The target is the protein archease.

Target sequence: MIKMEGEGYSFEEHTSDVIIVARGKTLERAFEYIAKGLMEIMTNPSQIDIKEKKELKVNGFDLENLLYRWVEEFLYLFDAEGFLAREIKVEKIEKLNEEYLVNGVAYGERYNERKHESRTHVKAPTYSQINVTRESDLWKLKITVDI

Starting binder sequence: MSKIEVVKRFAAKEYAETVPELADEELLEEFERRLERALEGIERGDFRPYYELQQFAYLARRARRLAQ

Modelled complex:
Amino acid sequence: MIKMEGEGYSFEEHTSDVIIVARGKTLERAFEYIAKGLMEIMTNPSQIDIKEKKELKVNGFDLENLLYRWVEEFLYLFDAEGFLAREIKVEKIEKLNEEYLVNGVAYGERYNERKHESRTHVKAPTYSQINVTRESDLWKLKITVDI
Amino acid sequence: MSKIEVVKRFAAKEYAETVPELADEELLEEFERRLERALEGIERGDFRPYYELQQFAYLARRARRLAQ
């Protein structure tokens, strides 16, 4: 809550996080958009060429855990392999044996400091305010990431 | 299978994936303390301690990767 103040100075809580919200007509599309949103925070996606692909298989015990682990996978790929995604395709999200699985593919290339804008360093996803809901005819995802 | 049992399976996988990545004995001890709290929470349907364990494990592994 921001208060209006007269003359003087004040301090506000500084948050070291960003909330990403994505919407898609299918859950698969929404998962594609949340990953695209993450890339937009980290870099300028228009500067990423498609030179390689990464198969993505992620599981979770519910949809919010699946969303968390999905975002975590992209952060891992960047931190461990320098991979930046230009395009993300989610082939299928399904429930099997009481678990949720997302299968997809990411197309992109390795980070190059001379080519790719470095925007915001994302440390990790969080469960703060994490949410996966159905709104009329759209899926809505909400996840907070630490910067 | 119940949600409690499913989440316990995820905790077991987290343990198996995380322990080999932790070189620091103090980090391993802290991870195990958090795992105990998470398992206790899971038994009563409280998954918040598990979420905290999961983030701790990720950040610990990330810190190791970046130090290399």

All structures and binding effects described here are inferred by computation, and none has been observed in an experiment.

The first candidate carries V6L, in the binder's first helix, and comes out ahead of the starting design in the prediction. Valine lies against the target's Phe61 and Glu98; leucine keeps both and also reaches Glu99, so its extra length probably fills the site better. Nearby, the backbone of binder Met1 gains a hydrogen bond to target Glu98, while binder Arg9 loses one to the backbone of target Asn97. This becomes the working design.

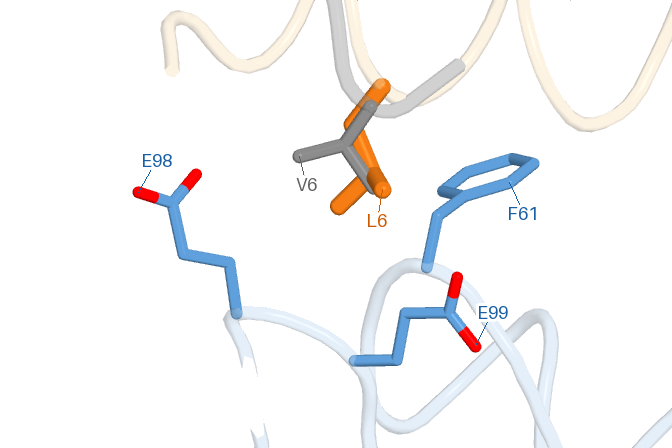
V6L beside target Phe61, Glu98 and Glu99, with the old side chain in gray, the new one in orange and the target's residues in blue. These views use one predicted model apiece and draw its polar contacts as dashes; only those that persist from model to model count as bonds in the text.

F10A with R65Q is far inferior by the score and is discarded. In the first helix, binder Phe10 spreads over the target's Asn59, Gly60, Phe61 and Glu99; in the third, binder Arg65 rests on target Tyr76 and forms a salt bridge with Asp79. With the ring and the charge both gone, no reliable pose emerges, and the blame cannot be divided.

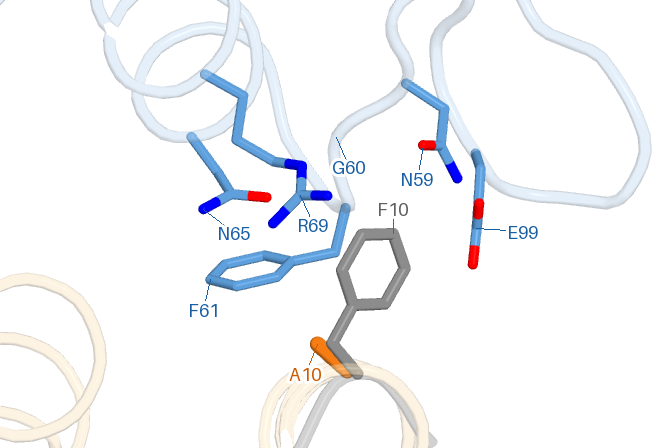
F10A amid target Asn59, Gly60, Phe61 and Glu99.

Y58F and L59R, neighbors in the third helix, together outperform the working design in silico, and both are kept. Without its hydroxyl, the ring at 58 stays on the target's Glu72 and Ala124 but trades Tyr76 for Leu75 and Pro125, a nonpolar setting that should suit phenylalanine. Where leucine lay on target Lys123, arginine lies on Ala124 and pairs with Asp146. Binder Gln55 also moves, leaving target Ala124, Pro125 and Asp146 for Tyr68, Thr126 and the backbone of Tyr127. Either edit could be responsible for the gain.

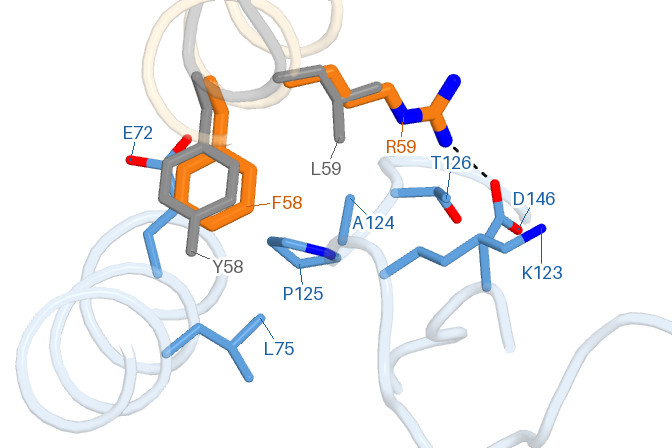
Y58F and L59R with target Glu72, Leu75, Lys123, Ala124, Pro125 and Asp146.

The calculation strongly disfavors the next candidate, which combines K13A, F58P and R65Y, so it is dropped. Alanine in the first helix gives up the lysine's salt bridge to target Glu99, and tyrosine keeps neither of the arginine's partners at 65. Proline only grazes the target's Glu72 and Ala124 and, lacking a backbone NH, may also distort the third helix.

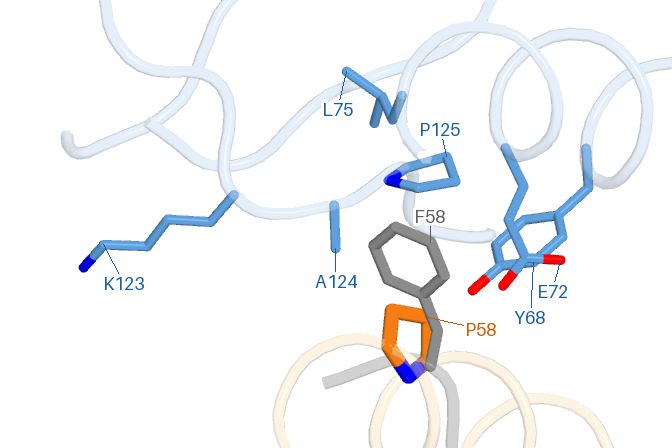
F58P near target Glu72, Leu75, Ala124 and Pro125.

R65G, made alone, comes out behind in the prediction and is not kept. Glycine has no side chain to lay against the target's Tyr76 or to pair with Asp79. The loss suggests that these contacts are useful, although glycine's poor fit in helices could contribute.

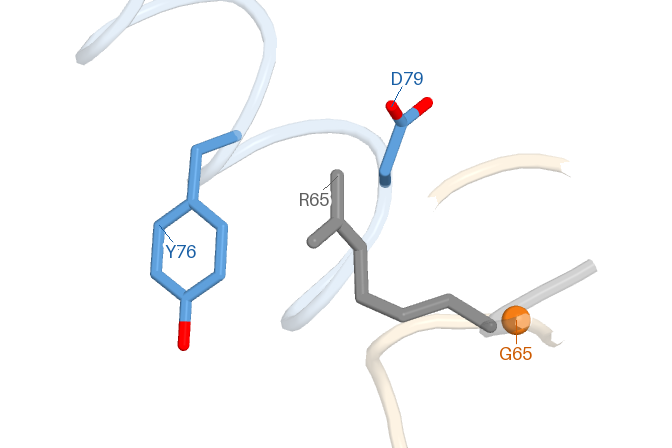
R65G opposite target Tyr76 and Asp79.

V7F, in the first helix, underperforms badly in silico and is set aside. The ring meets only target Phe61, as valine does, while binder Lys3 loses both its contact with that residue and its salt bridge to target Asp62. The added bulk seems to displace a neighbor without finding a new partner.

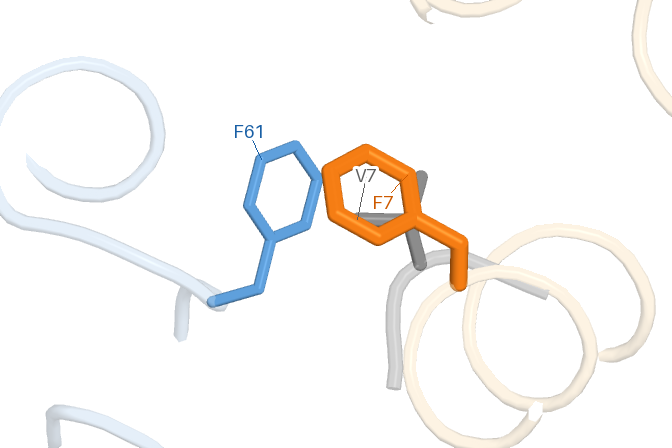
V7F next to target Phe61.

A candidate with P20A, R37E and Q55E is about level with the working design by the score, and none of the edits is adopted. Binder positions 20 and 37, in the first and second helices, make no lasting target contact before or after. Glutamate at 55 copies glutamine, lying against the target's Tyr68, Thr126 and Tyr127 and hydrogen bonding to the Tyr127 backbone, a role that an oxygen on either side chain could fill.

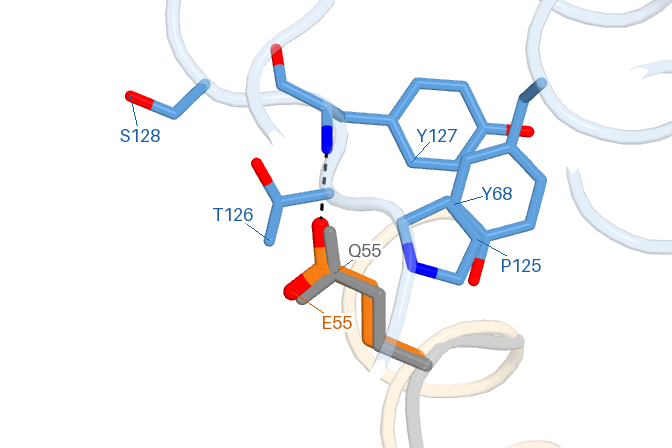
Q55E with target Tyr68, Thr126 and Tyr127.

Q54S with R59H, both in the third helix, is disfavored by the calculation and left out. Binder Gln54 hydrogen bonds to the target's Asn65 and Tyr127 and leans on Tyr68 and Tyr127, rings that serine scarcely reaches. Histidine, shorter than arginine and mostly neutral, loses the salt bridge to target Asp146. Lost reach is a plausible cost at both sites.

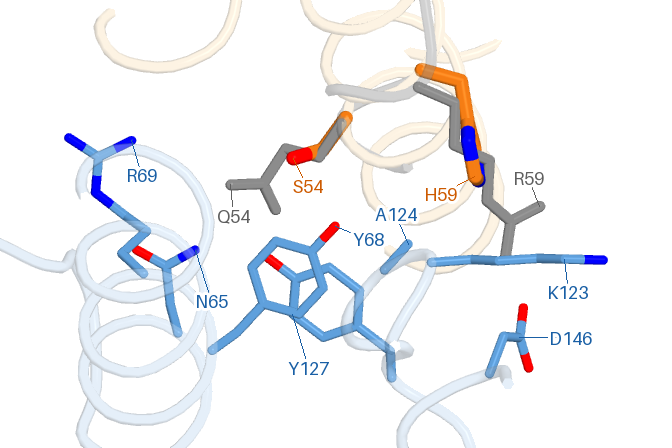
Q54S and R59H with target Asn65, Tyr68, Ala124, Tyr127 and Asp146.

K3R, F10R and F58Y together come out far behind in the prediction and are rejected. No dependable pose is found, so their new contacts cannot be read. Arginine preserves the charge at 3, and tyrosine at 58 was tolerated in the starting design. That makes the swap of binder Phe10 for a charged side chain the leading suspect, though it is not tested alone.

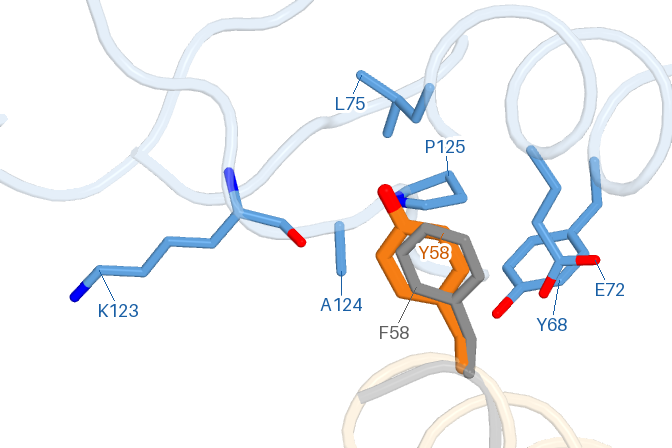
F58Y near target Glu72, Leu75, Ala124 and Pro125, with the variant laid onto the earlier design's pose.

L6F is much inferior by the score, so leucine stays. The ring touches the same target residues, Phe61, Glu98 and Glu99, but its neighbors shift. Binder Lys3 exchanges its salt bridge to target Asp62 for a hydrogen bond to the Phe61 backbone, and binder Phe10 and Lys13 both lose target Glu99. Position 6 apparently has room for something larger than valine, but not for this ring.

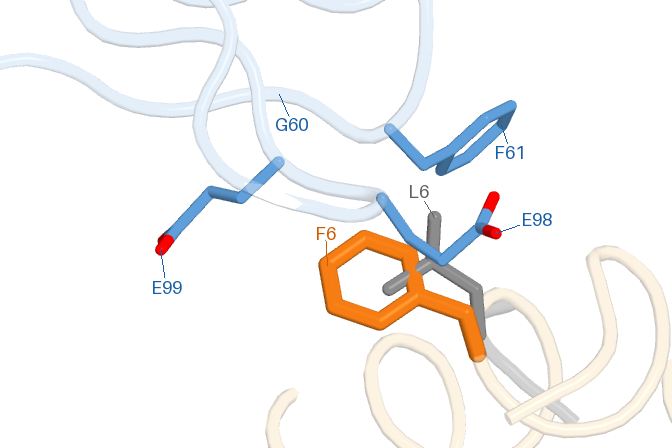
L6F among target Gly60, Phe61, Glu98 and Glu99.

The calculation favors the combination of A12L, Q55E and R64A, which becomes the working design. Binder positions 12 and 64, in the first and third helices, stay clear of the target, and glutamate again preserves the contacts at 55. Elsewhere, binder Arg61 gains a salt bridge to target Glu72 as binder Lys13 loses its own to Glu99. The benefit may be indirect, and no single edit can claim it.

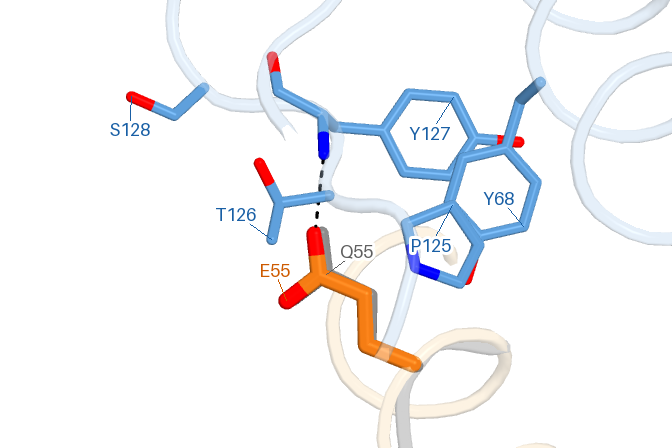
Q55E alongside target Tyr68, Thr126 and Tyr127.

A11L with R37E outperforms that design in silico, and the pair is carried forward. Neither position, in the first and second helices respectively, holds a target contact before or after, so the interface does not explain the result. An effect on the binder's own packing or charge is possible.

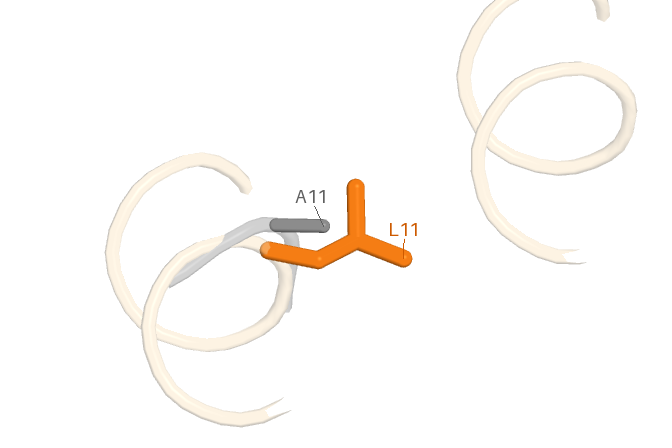
A11L, with no target residue close enough to be drawn.

K13E with L35F makes essentially no difference to the prediction and is not retained. By now binder Lys13 only brushes the target's Asn59 and Glu99, so reversing its charge probably has little to disrupt, although binder Phe10 does slip off Glu99. Position 35, in the second helix, is away from the target with either side chain.

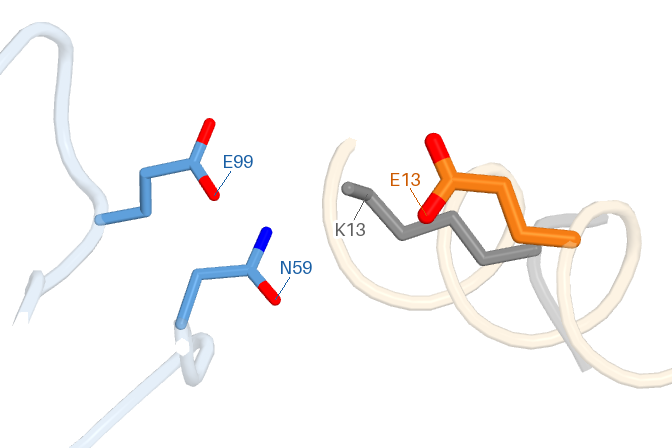
K13E near target Asn59 and Glu99.

Q54L on its own is strongly disfavored by the calculation, and glutamine remains. Leucine still rests on the target's Tyr68 but cannot hydrogen bond to Tyr127 and loses touch with it. Next door, binder Glu55 loses target Tyr68, Thr126 and its bond to the Tyr127 backbone. New contacts from binder Phe47 to target Phe61 and binder Tyr51 to target Asn65 evidently do not compensate. The amide appears to hold this stretch in position.

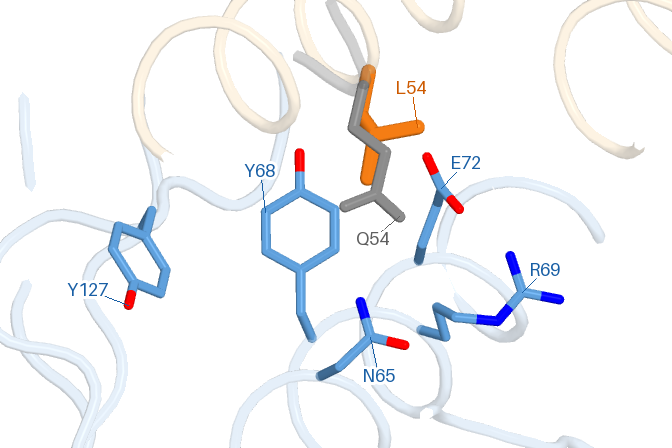
Q54L with target Asn65, Tyr68 and Tyr127.

F10V falls far behind in the prediction and is discarded. The binder's phenylalanine covers target Asn59, Gly60, Phe61, Arg69 and Glu99, whereas valine holds on to none of them. Binder Glu14 picks up a salt bridge to target Arg69, but binder Arg61 loses its link to Glu72. This edit isolates position 10, and suggests that being hydrophobic is not enough without the ring's breadth and reach.

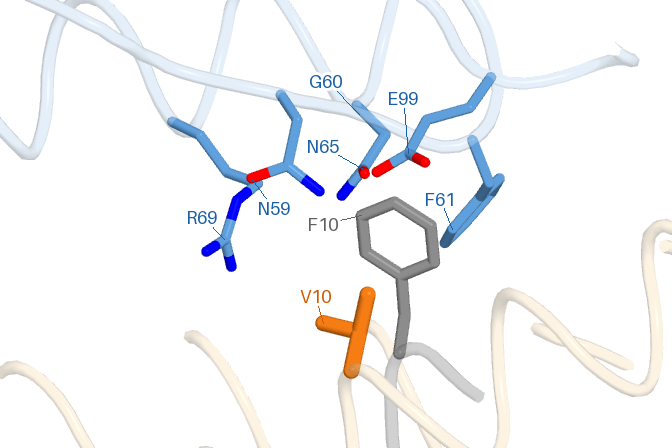
F10V facing target Asn59, Gly60, Phe61, Arg69 and Glu99.

Q54E, F58Y and R65M, all in the third helix, underperform by a wide margin in silico and are dropped. The binder shifts on the target: tyrosine at 58 leaves the patch around Leu75 and Pro125 for Phe61 and Tyr127, and hydrogen bonds to Asp62. Glutamate at 54 is left skimming target Tyr127, and methionine retains neither Tyr76 nor Asp79. Which edit drives the move is unclear.

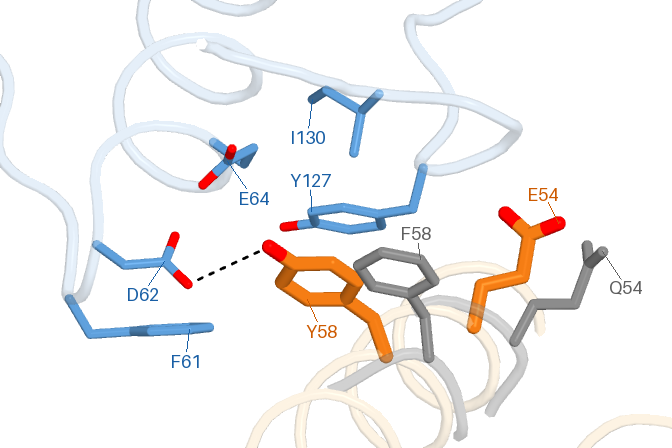
F58Y and Q54E near target Phe61, Asp62 and Tyr127, with the old binder laid onto the new pose.

E17D, in the first helix, is roughly tied with the working design by the score and is not taken up. Glutamate has only a glancing contact with target Arg69, so the shorter aspartate presumably sacrifices little in losing it. The backbone bond from binder Met1 to target Glu98 also disappears, without evident cost.

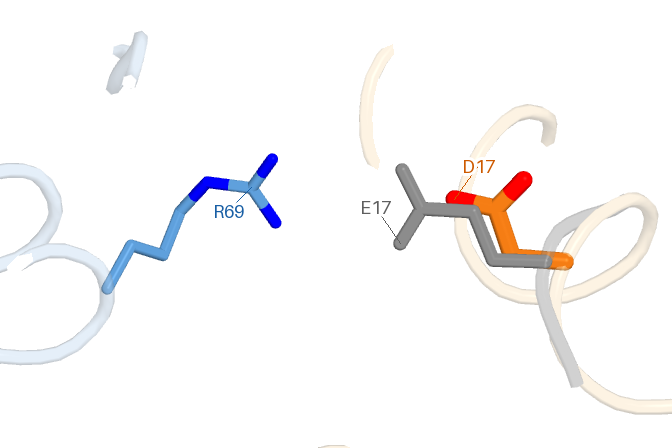
E17D near target Arg69.

E17R, E29R and E40A together come out ahead in the prediction, and all are kept. Arginine at 17 forms a salt bridge with the target's Glu72, though it also lies near the like charge of Arg69. Binder positions 29 and 40, in the second helix, have no stable target contact in either form. The new bridge is the visible explanation, but removing acidic side chains may also help against this acidic surface.

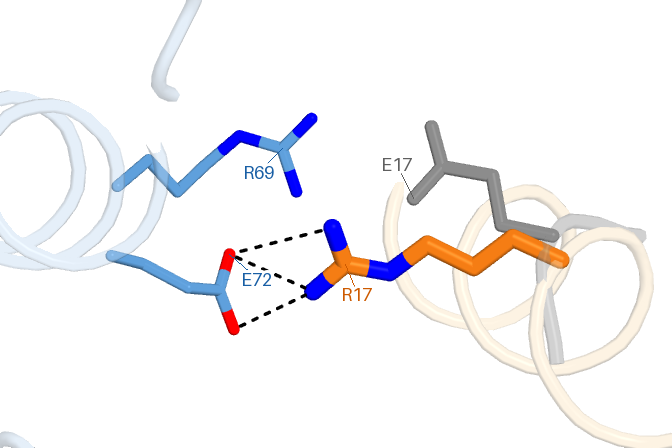
E17R with target Arg69 and Glu72.

L11A, E55Q and R59L, each restoring a starting residue, are heavily disfavored by the calculation and are not kept. Position 11 remains off the interface. Leucine at 59 loses the salt bridge to target Asp146, and glutamine at 55 swings away from Tyr68, Thr126 and Tyr127 to bond with Asp146 and the Pro125 backbone. Binder Tyr51, Phe58 and Arg61 also lose target Phe61, Pro125 and Glu72, respectively. Since glutamine faced Tyr127 while arginine held position 59, that arginine may help organize its neighbors by occupying Asp146.

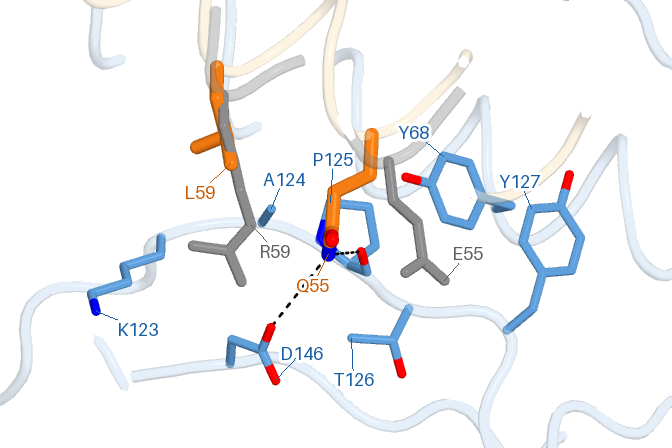
E55Q and R59L with target Tyr68, Pro125, Tyr127 and Asp146.

The best design overall is the one completed by E17R, E29R and E40A, which also carries V6L, A11L, A12L, R37E, Q55E, Y58F, L59R and R64A. It is far superior to the start by the score, and its interface is predicted with confidence.

Final binder sequence: MSKIELVKRFLLKEYARTVPELADEELLREFERRLEEALAGIERGDFRPYYELQEFAFRARRAARLAQ

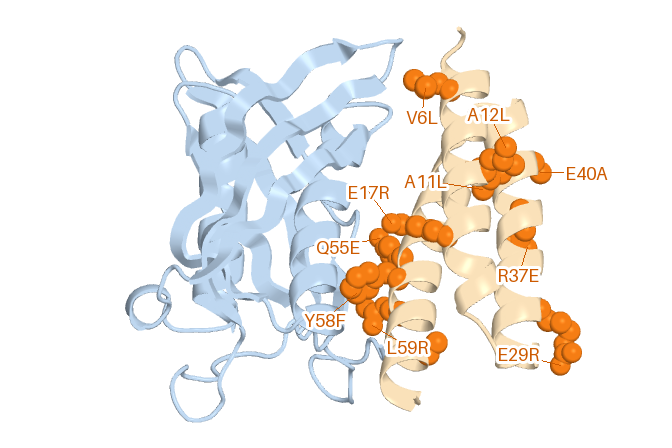
The whole final complex, with the target in pale blue, the binder in pale orange and the side chains that differ from the start as orange spheres.

For this target, the predictions favor a binder whose first and third helices close around Phe61 and extend across the neighboring surface. On the first helix they favor a broad ring, Phe10, over the target's Asn59 to Phe61, with medium-sized aliphatic side chains at 6 and 7. On the third, binder Tyr50 and Tyr51 also meet target Phe61, though neither was varied. Position 54 does best with glutamine, bonded to target Tyr127, while 55 accepts glutamate or glutamine when arginine is at 59. Phenylalanine at 58, introduced together with that arginine, sits well against the target's Leu75, Ala124 and Pro125.

Around this core, the predictions favor long, positive side chains facing the target's acids: binder Lys3 to Asp62, Arg9 to Glu99, Arg17 and Arg61 to Glu72, Arg59 to Asp146, and Arg62 and Arg65 to Asp79. Only Arg65 among these was tested alone, and the charge at 13 seems dispensable. The calculations argue against phenylalanine at 6 or 7, a small side chain at 10, leucine at 54 and glycine at 65, and, less directly, against proline at 58 or giving up arginine at 59.